Side-chain changes in a minibinder against bacterial mannose-1-phosphate guanylyltransferase

The starting design was an 81-residue helical minibinder, modelled with its second and third helices against a helix and neighbouring loops of a bacterial mannose-1-phosphate guanylyltransferase. All structures and outcomes here were computed, and no affinity was measured.

Target sequence: MFAVIMAGGQGTRFWPKSRRSKPKQFLDIIGNETMIRRTIDRLTPVVPKEKIYAVVNASHLQDTIGQTGLSEDSIIVEPIGRNTAPCIGLAALYIQRKDPEGVMVALPADHHIEDQQAFLKTLLIAEEAATSSGYLITLGMEPKYPTTGFGYIEKGELLGESDSKEFFKVKRFTEKPDLSTAIEFLADGNFLWNSGIFVWKVSAILEQIKTHLPFLYKGLMKIREAIGTGQEKETISEVYSNIEGISIDYGVMEKSDITAVIPSDFGWNDVGSWASLDEVLPKDQDGNLLIGKCISLDTRDTVVYGKDKLIATLGLDGIVVVDTEDAILISRKDKCQDVKKIVETLEKEGMDEYL

Starting design: MKLTEEDKKFLKEFLEIAYEIKYDDEVLKKNLERLKKIFEKYKKTKDKNEKDKLFQKIKRLMEAIAYVIEKNYGYKFDIDF

Computed backbone of the complex, before any changes:
Amino acid sequence: MFAVIMAGGQGTRFWPKSRRSKPKQFLDIIGNETMIRRTIDRLTPVVPKEKIYAVVNASHLQDTIGQTGLSEDSIIVEPIGRNTAPCIGLAALYIQRKDPEGVMVALPADHHIEDQQAFLKTLLIAEEAATSSGYLITLGMEPKYPTTGFGYIEKGELLGESDSKEFFKVKRFTEKPDLSTAIEFLADGNFLWNSGIFVWKVSAILEQIKTHLPFLYKGLMKIREAIGTGQEKETISEVYSNIEGISIDYGVMEKSDITAVIPSDFGWNDVGSWASLDEVLPKDQDGNLLIGKCISLDTRDTVVYGKDKLIATLGLDGIVVVDTEDAILISRKDKCQDVKKIVETLEKEGMDEYL
Amino acid sequence: MKLTEEDKKFLKEFLEIAYEIKYDDEVLKKNLERLKKIFEKYKKTKDKNEKDKLFQKIKRLMEAIAYVIEKNYGYKFDIDF
């Protein structure tokens, strides 16, 4: 099994802690290690480090080397972001060169997984399912609440069982539904959250890219011929300048008829905003998550993320406070999905020192 | 599993409270009506397997509605069948 950690994101939802030079995957917002390091360390019990690849933006190459302990040969560089389908396709070429029969697990660099043992066991089952069926396997999370923030996967017919886990043909992928639809999905009981974790043979995903994204495939074949030559970097740059960005979800998974889902429950959380941080870290008796030097009175359901500066709260309900050296965010907890609008405003007003 | 008489009483109280909390919330109104219809179907259903499926759907729908009410309006239901 090879692992591909998709680390090309430019996520702004953790502003002011995240910046252009330091996106979410390079933050240590959960524990002492960066999100990308935690992702790597979670895999090493079953994926040898030499079989772990990180796909990164060129601007983050040096930080990736310094923070991950991966060799430079294990870091695949994208010159610009083109979403997940080119990211996965590019990584598949490097894996195919090493092992034409290789199985890839593709996963985000910046998600949280609480139960490592259950996660690793599920990956091994997914590898077996991908090898035996030739299907594109996704890990579907048992939904705990009706959220509009995740895509959903509808289970279809039972395809098989591996080591006491069932896997089902995917009937439908649905992008982020409205709230009424999300409630309906939970009531139905046949829907799972789309985790963005995929397991497949590199030959299977390349064939599905050929079928559903022929223009991308043509570019990938050009890159494949250039790998290991003096033209490699230039060829990647040329191909990337001419392709459209598209997610693997939209470009392949939603169109393919060989997709399957394994229902899973290993404490997955995408940590999508400051507000969701209290879903993965312990709260006090008033429902507050208080990090750093804090005094809180008459305060509930509030997240404070500080360091050495004293932060005092009095009479707050459902607020997020984030203190950094040069900026402070104060937001309603239910508005934290909109932090990117602050980043957009800073860009429009030319306040580049805060970006 | 099946609803006890205590569970049926709790479901009725749940519907009454949820309607009063936010009667002008169209998402909640739609889903409360759905819950009511499923409960009426459950009461009339004789087949054990179908009745069990309706019971699970009632439970899941109540939990989803209760989550939304707590998150958006602050009222917490103690759902335990």

Below, residues numbered above 100 belong to the target and the rest to the binder. On helix 2, V27 lay against L179 and S180, N31 met I183, and R34 formed a salt bridge with E184. On helix 3, K57 and L61 rested on A187, A64 on P146 and L186, Y67 on Y145 and P146, and V68 on L179 and I183. R60 hydrogen-bonded to the backbone of L186, A187 and D188 and lay against G189.

Step 1 was K30R/R60W. K30 had only grazed S180, while R60 had made the three backbone hydrogen bonds. Predicted binding after the change was much weaker, and the starting design remained the running best. The variant could not be placed with confidence. Arginine suits the exposed carbonyls at the end of a helix, and tryptophan probably could not engage several at once, although K30R may also have contributed.

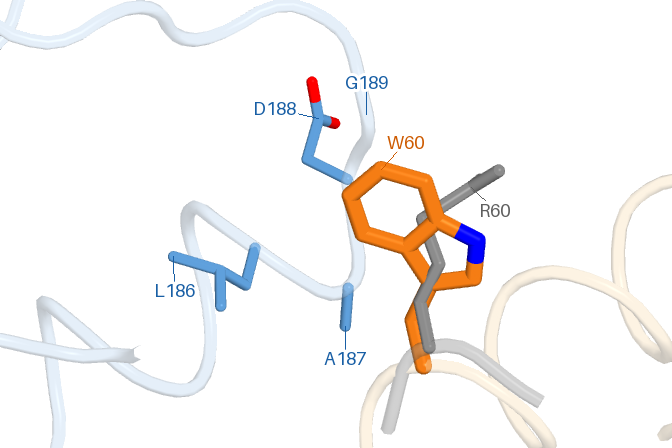
R60W beside target L186, A187, D188 and G189, with the old side chain gray, the new one orange and target residues blue. Here and below, any dashes link polar atoms that lie close in one sampled model; the text goes by what most predictions agree on, which may be fewer bonds.

Step 2, N31F/K57S, replaced residues that had contacted I183 and A187, respectively. Against the target, this form was predicted to perform far worse than the running best. F31 spread across S180, I183 and E184, but S57 scarcely reached A187. R34 no longer packed against E184, while K30 gained a hydrogen bond to S180 and a salt bridge to E184. A nonpolar ring beside polar groups, thinner cover over A187, or both may have been responsible.

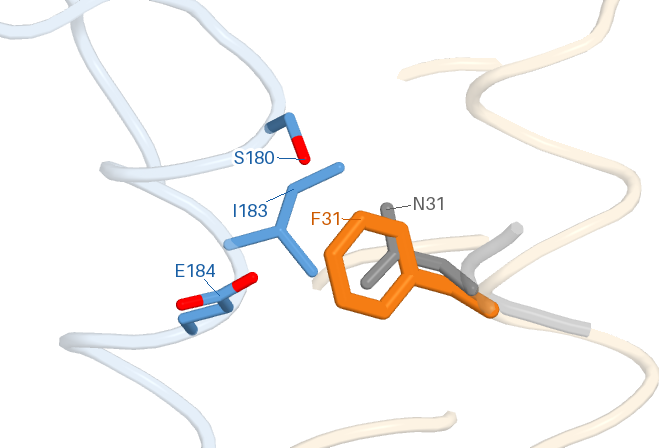
N31F with target S180, I183 and E184.

Step 3, N31Q/K57Y, changed the same neighbours of I183 and A187. The model indicated improved binding, and the variant became the running best. Q31 kept the I183 contact and added hydrogen bonds to E184 and to both the side chain and backbone of S180. Y57 covered D188 as well as A187. Glutamine's extra methylene plausibly brought the amide within reach of its partners, and the ring offered a broader surface, but the two effects were not separated.

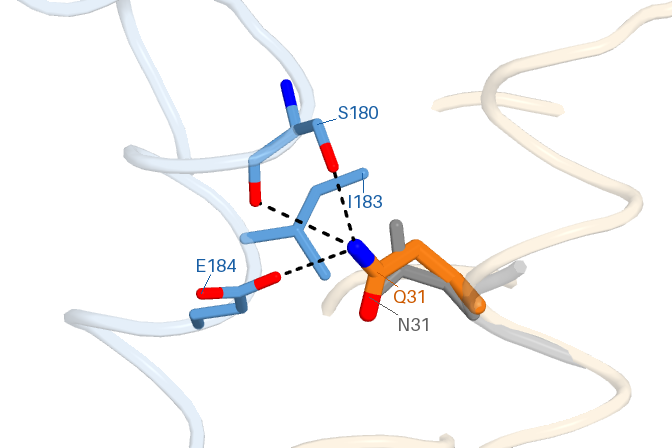
N31Q with target S180, I183 and E184.

Step 4 was Y23P/Q56F/L61H/N72E. L61 had rested on A187, and the other three residues had no persistent target contact. The predicted interface was better than that of the running best, so all four changes were carried forward. H61 stayed on A187, F56 brushed it, and P23 and E72 remained out of contact. These small differences did not explain the gain.

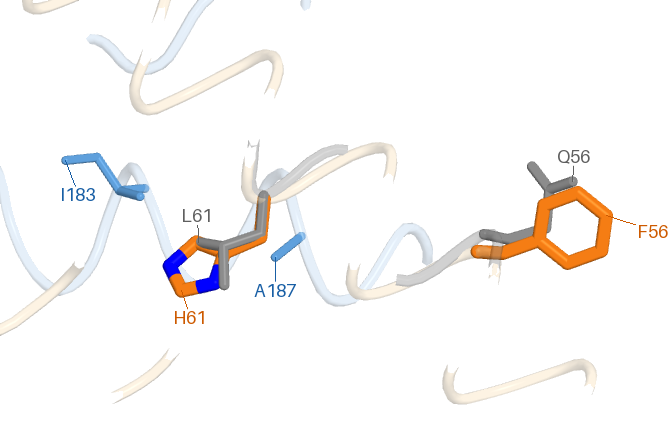
L61H and Q56F with target I183 and A187.

Step 5 was K30F/Y57L. K30 had lightly touched S180 and E184, and Y57 had covered A187 and D188. Binding was predicted to be much weaker, and the changes were dropped. The binder moved to another surface, with F30 on K121, L124 and I125 and L57 on E128 and T131. An exposed phenyl ring may have favored that patch, while losing the tyrosine may have loosened the original site.

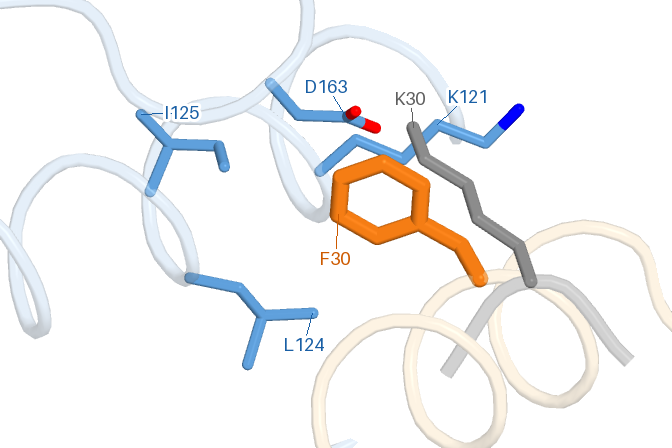
K30F with target K121, L124, I125 and D163, the old binder overlaid on the new pose.

Step 6 was K30L/R34Y/A64G/V68M. Besides the marginal K30, it replaced the salt-bridge partner of E184, the alanine now nestled among P146, I183 and L186, and the valine on L179 and I183. This form was predicted to perform far worse than the running best, and no reliable pose emerged. Tyrosine cannot form the salt bridge, glycine removes a packing methyl and tends to destabilize helices, and methionine needs more room than valine. Any of these could have mattered.

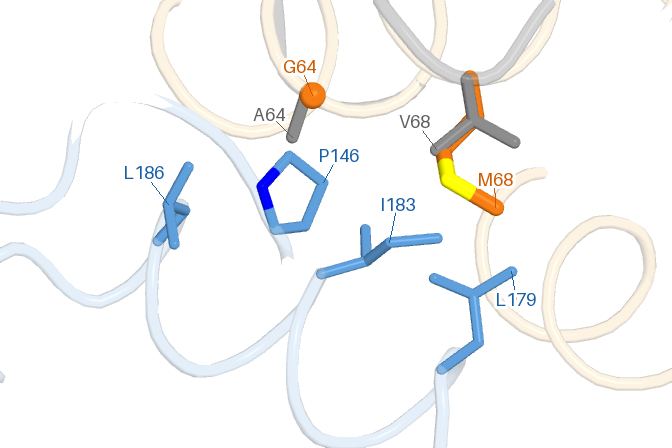
V68M and A64G with target P146, L179, I183 and L186, the variant overlaid on the earlier design's pose.

Step 7 was Q31R/F56H/H61W/Y67F. Q31 had hydrogen-bonded to S180 and E184, F56 and H61 had bordered A187, and Y67 had lain on Y145 and P146. The model indicated severely impaired binding and left the placement uncertain. Arginine lacks the amide's ability both to donate and to accept hydrogen bonds, and tryptophan may have crowded A187, but no single cause could be assigned.

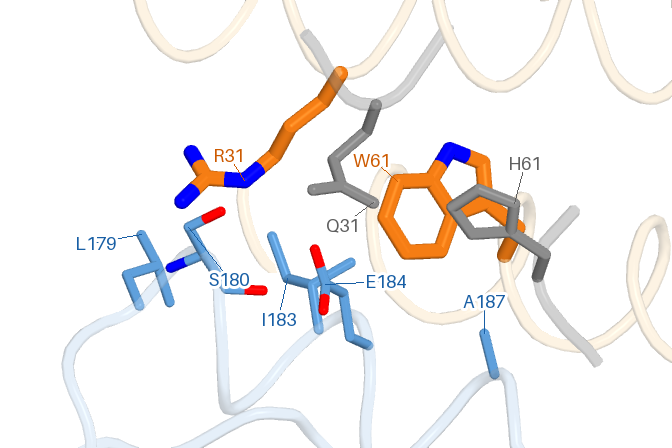
Q31R and H61W with target L179, S180, I183, E184 and A187.

Step 8, M1H/K8M, altered the N terminus and helix 1, where neither residue had lasting contact with the target. The predicted interface was about equal to that of the running best, which was retained. H1 and M8 also stayed clear of the target, which probably accounted for the neutral result.

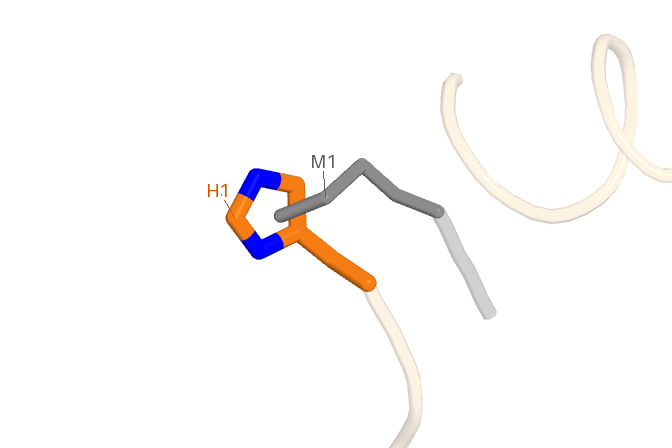
M1H, with no target residue close enough to be drawn.

Step 9 was K30Q/R60K/Y67D/V68L. It replaced the marginal K30, the backbone-binding R60, and the residues covering Y145 and P146 (Y67) and L179 and I183 (V68). Predicted binding was much weaker. The pose shifted, putting Q30 on A187, K60 on Y145, D67 on L179 and L68 on S180 and I183. Lysine kept the charge but not the backbone hydrogen bonds, suggesting that arginine's shape mattered. Aspartate was also a poor chemical substitute for a ring packed against other rings.

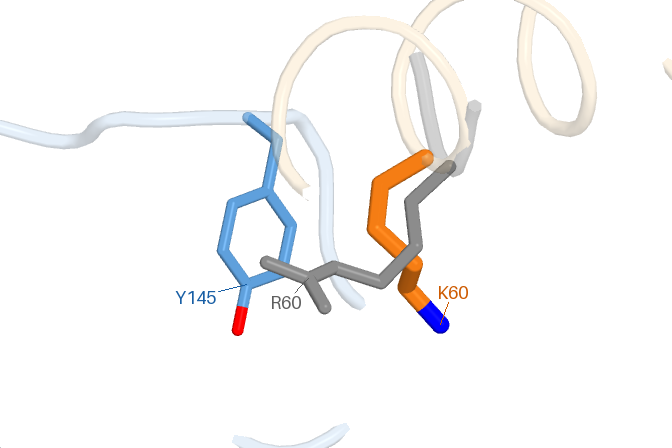
R60K with target Y145, the old binder overlaid on the new pose.

Step 10, K30Y/Y67M, changed the lysine skimming S180 and E184 and the tyrosine on Y145 and P146. This form was predicted to perform far worse than the running best. The binder again repositioned: Y30 hydrogen-bonded to the L186 backbone and lay against L186 and A187, while M67 met L179. A flexible methionine may have held the loop less well, or Y30 may have competed for the site used by R60.

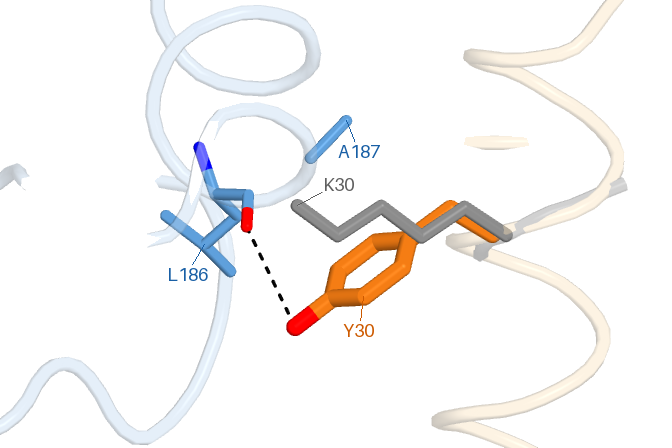
K30Y with target L186 and A187, the old binder overlaid on the new pose.

Step 11 was K30I/Y57I/R60K/V68A. K30 had been peripheral, Y57 and R60 had gripped the region around A187 and D188, and V68 had contacted L179 and I183. The model indicated greatly impaired binding, without a dependable pose. Smaller side chains at 57 and 68 and fewer hydrogen-bond donors at 60 probably weakened both ends of the helix 3 interface.

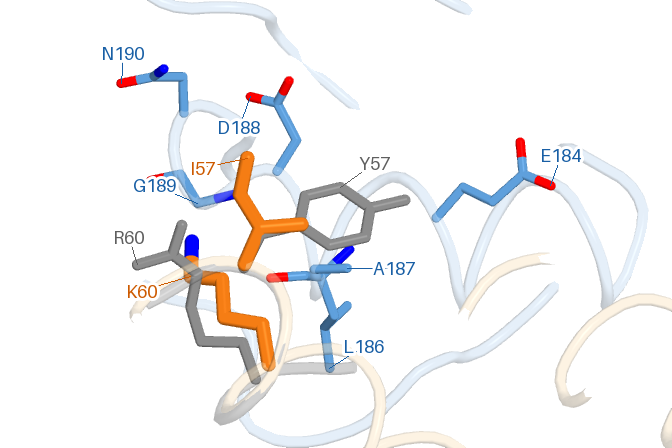
R60K and Y57I with target E184, L186, A187, D188, G189 and N190, the variant overlaid on the earlier design's pose.

Step 12, R60L/Y67F, replaced the arginine bonded to the L186–D188 backbone and the tyrosine against Y145 and P146. The predicted interface was far worse than that of the running best, and the binder could not be docked with confidence. Leucine's side chain cannot donate hydrogen bonds, making it the likelier cause, although the loss of the tyrosine hydroxyl was never tested alone.

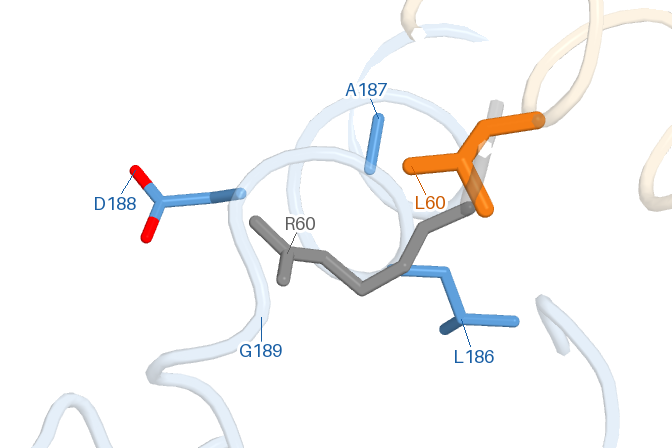
R60L with target L186, A187, D188 and G189.

Step 13 was Q31E/R34W/A64I/Y67W. Q31 and R34 had both engaged E184, while A64 and Y67 had met around P146. Binding was predicted to be much weaker, with no trustworthy placement. Putting an acid near E184 while removing its positive partner probably introduced repulsion, and the larger residues at 64 and 67 may not have fitted.

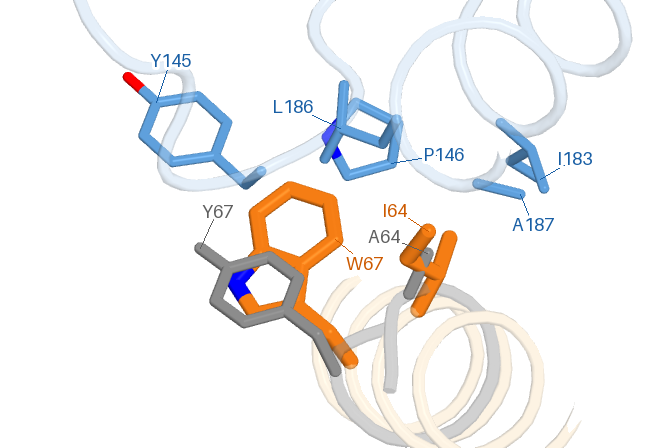
A64I and Y67W with target Y145, P146, I183, L186 and A187.

Step 14 was E33N/R34K/F55Y/F81V. Of these residues, only R34 had held a steady contact, through packing and a salt bridge with E184. This form was predicted to perform roughly on a par with the running best and was not adopted. K34 preserved both interactions, Q31 gained packing against E184, and the other three positions stayed out of contact. Either basic side chain therefore appeared adequate at 34.

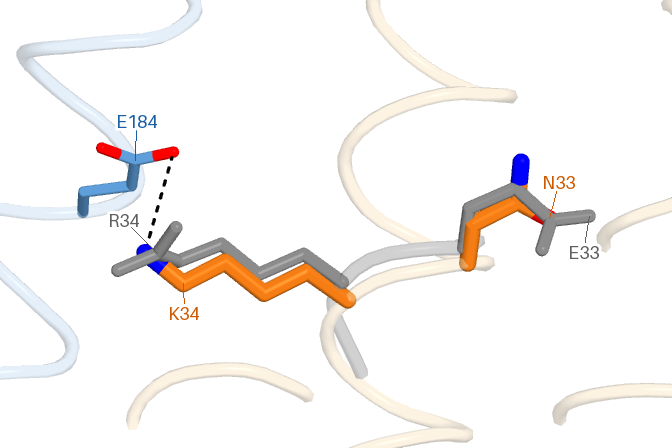
R34K and E33N with target E184.

Step 15 was V27A/R60Y/A64L/I65V. V27 had lain on L179 and S180, R60 had bound the target backbone, A64 had sat among P146, I183 and L186, and I65 had grazed I183. The model indicated severely impaired binding and gave no well-defined pose. Loss of the arginine's hydrogen bonds, crowding at 64 and reduced packing at 27 were all plausible contributors.

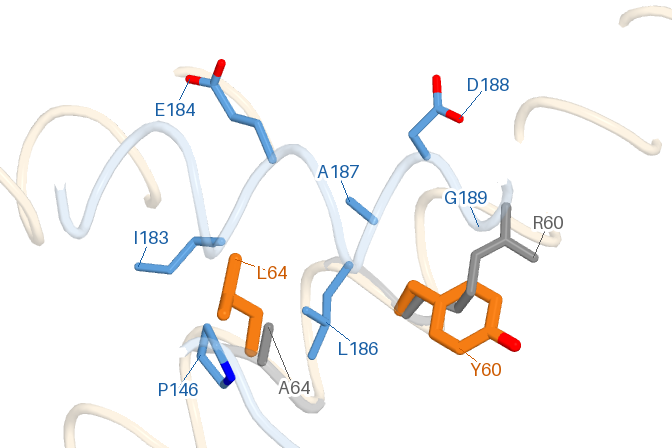
R60Y and A64L with target P146, I183, E184, L186, A187, D188 and G189, the variant overlaid on the earlier design's pose.

The best design overall came from step 4 and carried Y23P/N31Q/Q56F/K57Y/L61H/N72E. It was predicted to bind far better than the starting design, and its interface was modelled with confidence.

Final design: MKLTEEDKKFLKEFLEIAYEIKPDDEVLKKQLERLKKIFEKYKKTKDKNEKDKLFFYIKRHMEAIAYVIEKEYGYKFDIDF

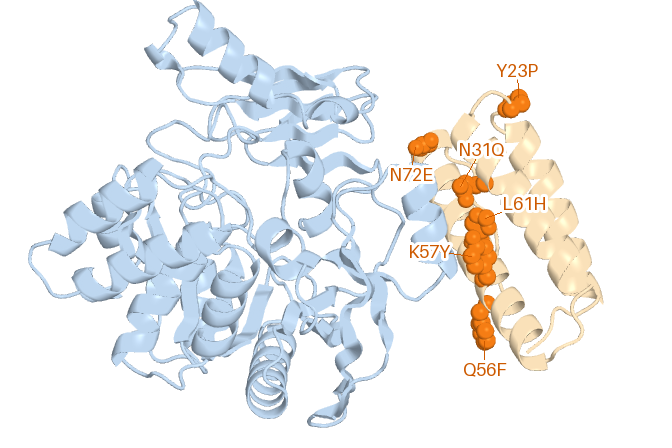
The final complex, with the target pale blue, the binder pale orange and side chains that differ from the start as orange spheres.

For this target, the predictions favored polar contacts on either side of a closely fitted nonpolar centre. Helix 2 did best with glutamine at 31 for S180 and E184 and a basic residue at 34 for E184. On helix 3, the preferred residues were arginine at 60 for the L186–D188 backbone, tyrosine at 57 over A187 and D188, histidine at 61 on A187, and tyrosine at 67 against Y145 and P146. Compact side chains suited the centre, with alanine at 64 and valines at 27 and 68.

The predictions disfavored replacing R60 (even with lysine), Y67 or A64, shrinking Y57, and placing aromatic residues at 34 or phenylalanine or a charged residue at 31. Every variant that replaced K30 also fared much worse, despite that residue's slight contact. Because every step combined changes, these preferences remain inferences about individual positions.